The target is a class I SAM-dependent methyltransferase from Gammaproteobacteria: MTTPHQAVARIIDTTQPQTLLVCGVLAEEAGRHWQLHNKHSHLTTLTETSLKDAFPLPEIQDLALVTDVLEHLPRAQGEILLGQLRNYGTHQIAVVVKPDHGWSFTDFIALGFRRQAELESDGEPSTLYTYNIDTYNHKRAWNNPDNWANPEMWGKAWW

The starting design is an 88-residue minibinder: MTLEEKFEKIKKVLEKQPKEIRETLEQILFNQVEEGIEDEEEYEEFARKGLKYNFSEEQMKYMGFSDEDVERVKKILDELKDLFIKGR

The site centers on two target helices, one bearing R75, E79, Q84 and N87, the other T106, D107, I109 and A110. The target's R114, Y136 and C-terminal tryptophans also take part. The binder meets this surface mainly with helices 2, 3 and 4. All structures and binding effects here are computed, not measured. Each trial mutates the incumbent, the best binder so far.

Trial 1, F46Y/Y53N in helix 3, ranks about level with the starting design. F46 lies against the target's I109 and A110, while Y53 hydrogen-bonds to its R75 and D107. The variant docks differently, with Y46 grazing target W142 and N53 resting on target K139, so the tie says little about what the original pose needs. Neither mutation is kept.

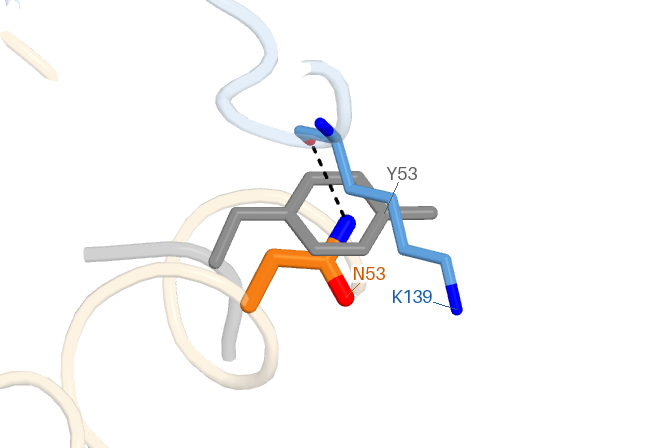
Y53N near target K139, with the old binder laid onto the new pose; the old side chain is gray, the new one orange and target residues blue. These views use one predicted model apiece and draw its polar contacts as dashes; the discussion ignores those that don't recur across predictions.

Trial 2 makes A47M/Q59N, and predicted affinity decreases. A47 in helix 3 has no steady target contact, and Q59 in helix 4 only brushes target G83, Q84 and N87. The variant has no reliable pose, and these sparse contacts do not explain the loss.

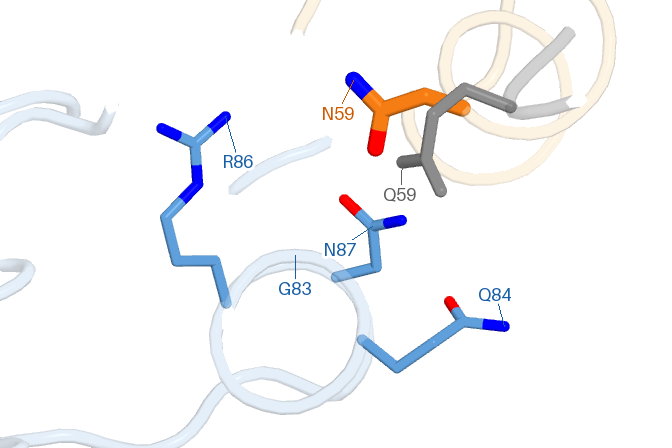
Q59N overlaid on the earlier pose, beside target G83, Q84, R86 and N87.

In trial 3, Y53F/M63V ranks worse and cannot be placed with confidence. Phenylalanine lacks the hydroxyl that can hydrogen-bond to target R75 and D107, and valine has less reach than M63, which extends from helix 4 to target N87. Either change could be responsible.

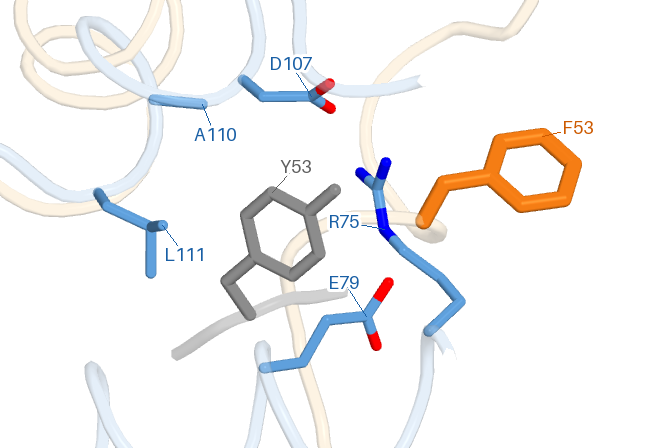
Y53F overlaid on the earlier pose, among target R75, E79, D107, A110 and L111.

With E42D/K52I in trial 4, computed binding goes down and the pose becomes uncertain. In helix 3, E42 rests on target T106 and K52 forms a salt bridge with target E79. Aspartate shortens the first side chain and isoleucine removes the charge of the second, but their effects cannot be separated.

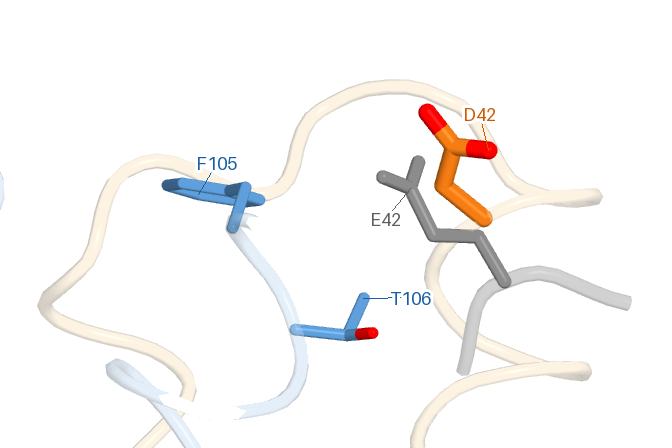
E42D overlaid on the earlier pose, next to target F105 and T106.

Trial 5, K49R alone, is predicted to impair binding. From helix 3, K49 hydrogen-bonds to target S104 and T106 and pairs with target D107. Arginine keeps the charge yet yields no dependable pose, suggesting that its broad guanidinium group fits this polar cluster less well than lysine's compact amine.

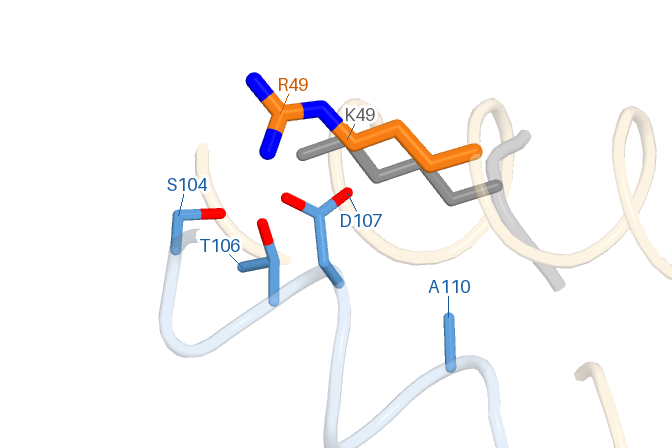
K49R overlaid on the earlier pose, facing target S104, T106, D107 and A110.

Trial 6 introduces Y62V in helix 4, and predicted affinity increases. The tyrosine packs against target Q84, whereas valine only skims Q84, N87 and Y88. The pose shifts, and binder Q27 loses its hydrogen bond to target R140. Removing the bulky ring may let the binder settle more comfortably. This variant becomes the incumbent.

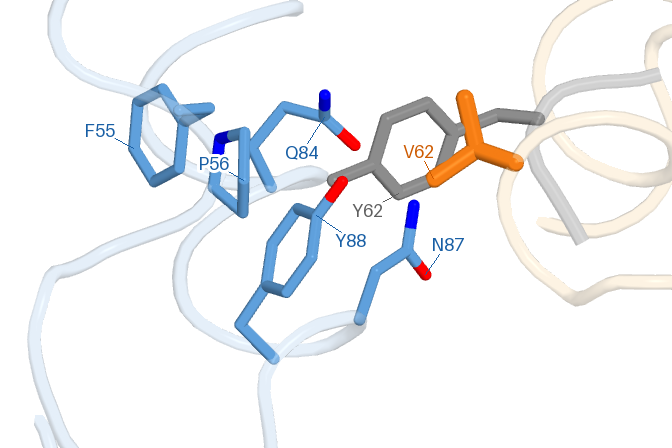
Y62V with target F55, P56, Q84, N87 and Y88.

In trial 7, V62T/D69Y ranks better and is carried forward. The light contacts of V62, and of helix 5 residue D69 with target W159, give way to no steady contact at either position. As the pose shifts, binder E35 leaves target I109 for F105 and a salt bridge with R115, and binder N54 gains a hydrogen bond to the backbone of target A110. The benefit appears indirect and cannot be assigned to one mutation.

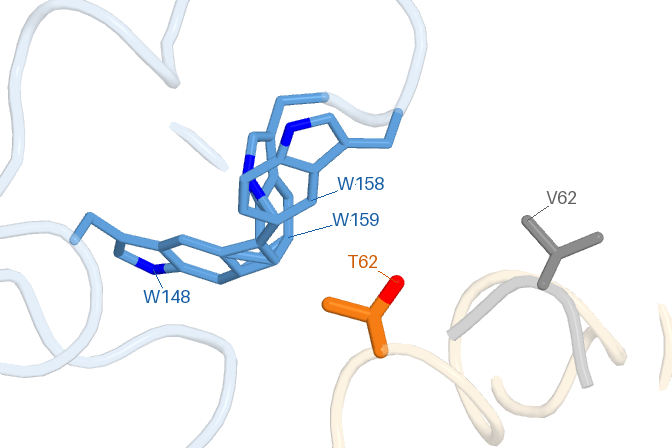
V62T with target W148, W158 and W159, the old binder laid onto the new pose.

Trial 8 is E23W in helix 2, and predicted binding is far weaker. E23 lies against target H138. Replacing its carboxylate with a large aromatic ring leaves no trustworthy pose in this background, and that modest contact does not explain so large a drop.

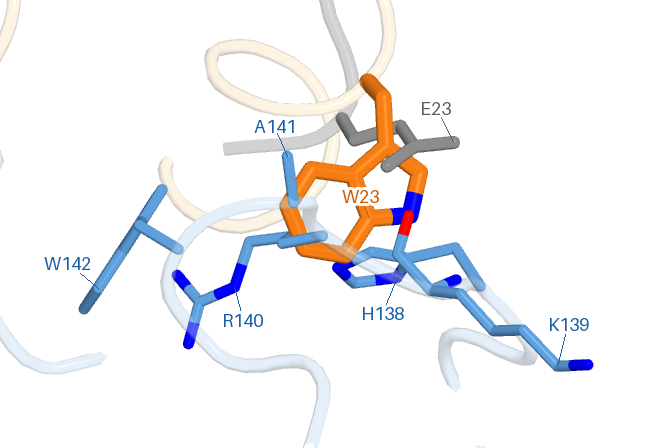
E23W overlaid on the earlier pose, near target H138, K139, R140, A141 and W142.

E20L/Y53M, in trial 9, ranks far worse, with its placement unresolved. E20 in helix 2 makes no steady contact, which makes Y53 the likelier suspect. Methionine offers neither its hydrogen bonds to target R75 and D107 nor a flat ring against target A110 and L111.

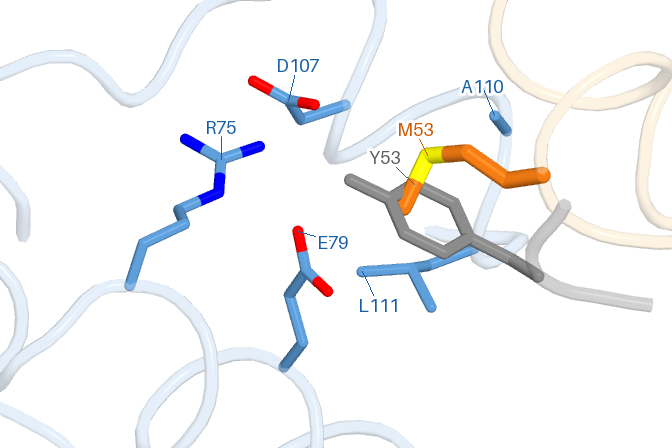
Y53M overlaid on the earlier pose, among target R75, E79, D107, A110 and L111.

Trial 10 makes I28F in helix 2, and computed binding goes down. I28 lightly touches target residues I109 through G112, and the larger phenylalanine merely grazes A110 and Y136. The pose shifts, forming some contacts but costing binder Q32 its packing on target I109 and binder E35 its salt bridge to target R115. The ring probably displaces the helix without finding a pocket.

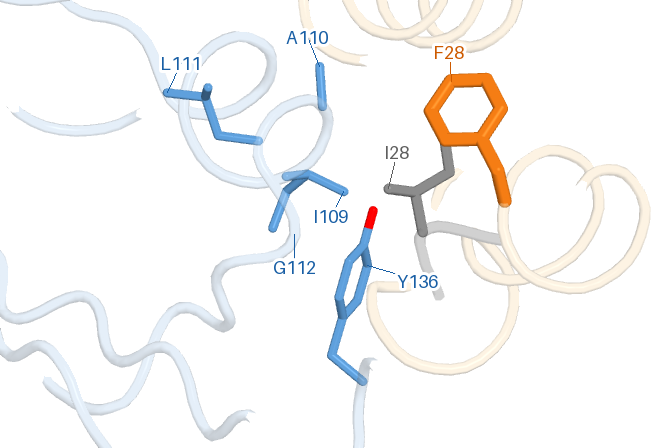
I28F with target I109, A110, L111, G112 and Y136.

In trial 11, Y53L/N54G sends predicted affinity sharply down. Y53 gives up its hydrogen bonds to target R75 and D107, and N54 its bonds to target R86 and the A110 backbone. In the shifted pose, the new residues use their own backbones to bond with target Q84, R86 and N87. These seem poor replacements for the side-chain network at the end of helix 3.

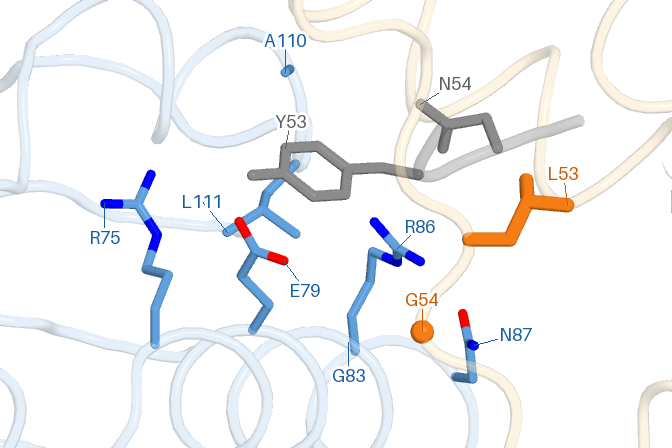
Y53L/N54G with target R75, E79, G83, R86, N87, A110 and L111.

Trial 12, E23I/F46I, ranks far better and becomes the incumbent. I23 drops the contact with target H138, while I46 covers the same target T106, I109 and A110 as phenylalanine did. The pose shifts: binder N31 hydrogen-bonds to the backbone of target G112, and binder E34 and I37 reach target W142 and F105, respectively. A smaller hydrophobic residue at 46 may allow better seating, though removing the charge at 23 could also contribute.

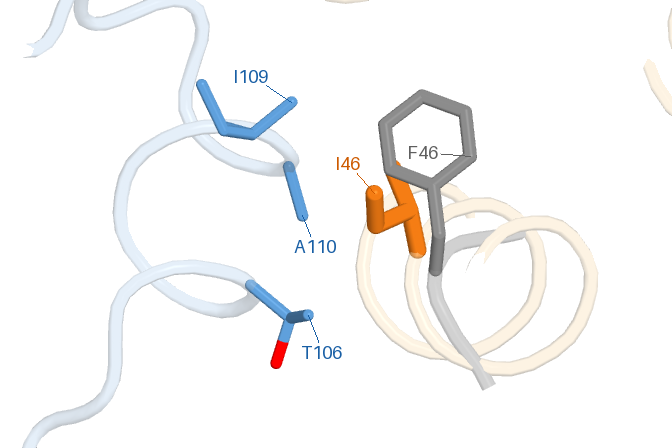
F46I against target T106, I109 and A110, the old binder laid onto the new pose.

Trial 13 applies K49R to the new incumbent, and predicted binding is much weaker. Lysine still engages target S104, T106 and D107, and arginine again gives no convincing pose. The same result in two backgrounds suggests that shape matters here as well as charge.

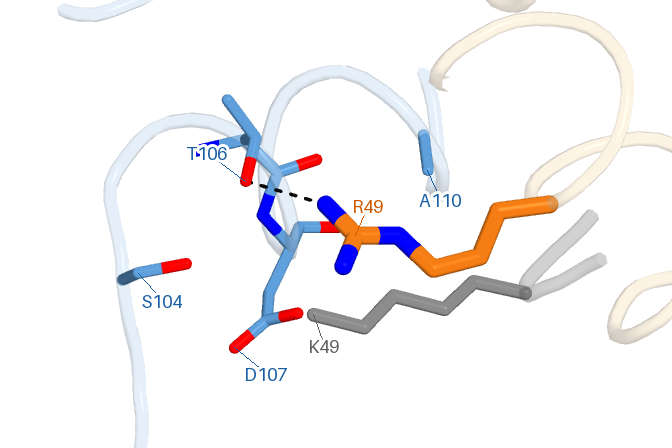
K49R with target S104, T106, D107 and A110.

With E35R/E45H in trial 14, computed binding goes down steeply and no clear pose emerges. E35 in helix 2 packs on target F105 and pairs with target R115, so arginine would bring like charges together. Histidine may also disrupt the hydrogen bond from E45 in helix 3 to target T106.

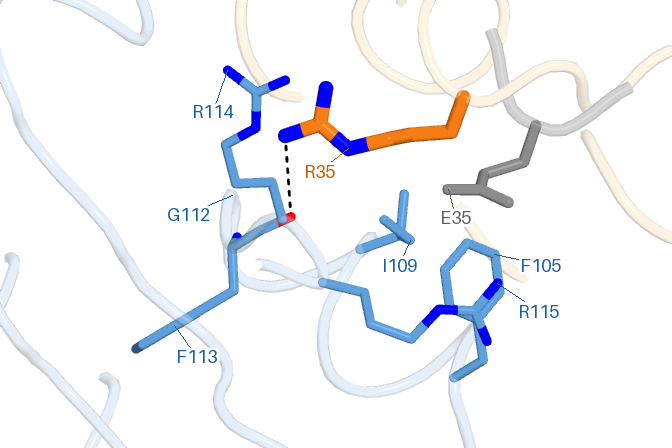
E35R with target F105, I109, G112, F113, R114 and R115.

Trial 15, I23W/Q27L in helix 2, is predicted to improve binding and is kept. Where I23 has no steady contact, W23 packs against target R140, W142 and W158. L27 trades glutamine's hydrogen bond to the target N132 backbone for packing on target R86 and G112, retaining Y131. The pose shifts, and binder E35 now pairs with target R114. Given trial 8, the value of W23 seems to depend on its surroundings, which now include L27 and I46.

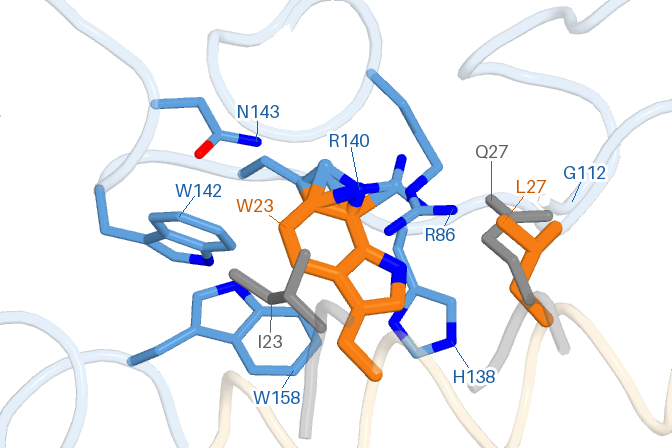
I23W/Q27L with target R86, G112, R140, W142 and W158, the old binder laid onto the new pose.

In trial 16, E26N/E35W ranks far worse. In helix 2, E26 hydrogen-bonds to and packs on target Y136, while N26 bonds to that residue's backbone and touches target W159. W35 only brushes target R114, losing glutamate's salt bridge and its packing on target F105 and I109. Binder L27, I28 and N31 also lose contacts as the pose shifts. The missing acid at 35 is a plausible cause, but is not isolated.

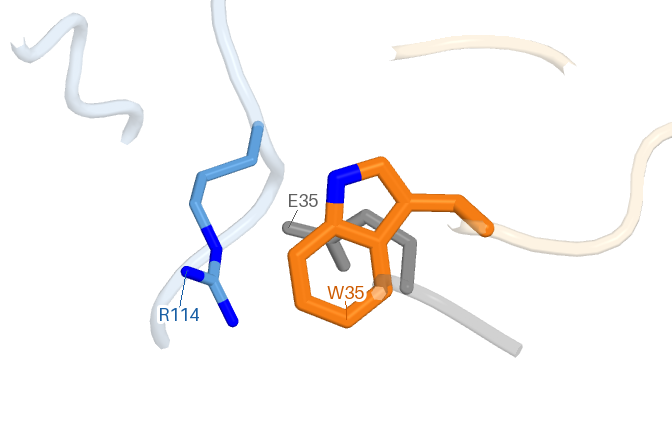
E35W beside target R114, the old binder laid onto the new pose.

The best design overall comes from trial 15 and carries E23W/Q27L/F46I/Y62T/D69Y. It ranks far better than the start and has a confidently predicted interface: MTLEEKFEKIKKVLEKQPKEIRWTLELILFNQVEEGIEDEEEYEEIARKGLKYNFSEEQMKTMGFSDEYVERVKKILDELKDLFIKGR

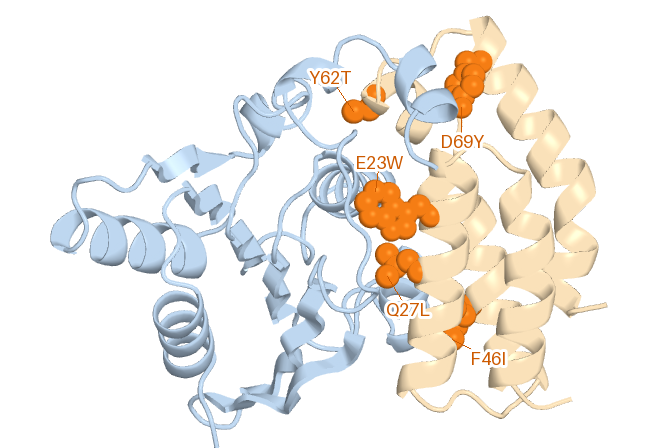
The final complex, with the target pale blue, the binder pale orange and side chains that differ from the start as orange spheres.

Against this target, the predictions favor a polar core on binder helix 3: lysine at 49 for target S104, T106 and D107, tyrosine at 53 for target R75 and D107, and asparagine at 54 for target R86 and the A110 backbone. Beside it, isoleucine at 46 suits the patch around target I109 and A110. On helix 2, they favor glutamate at 35 near target R114 and R115, and tryptophan at 23 together with leucine at 27 for packing against the target's aromatic and arginine side chains. Position 62, next to target Q84, fares better with a small residue such as valine or threonine.

The predictions most directly disfavor arginine at 49, phenylalanine at 28 and tyrosine at 62. Paired mutations also argue, less firmly, against a nonpolar residue at 53 or a basic or bulky one at 35. Since every computed gain comes with a shift in pose, the favored residues are best treated as a combination.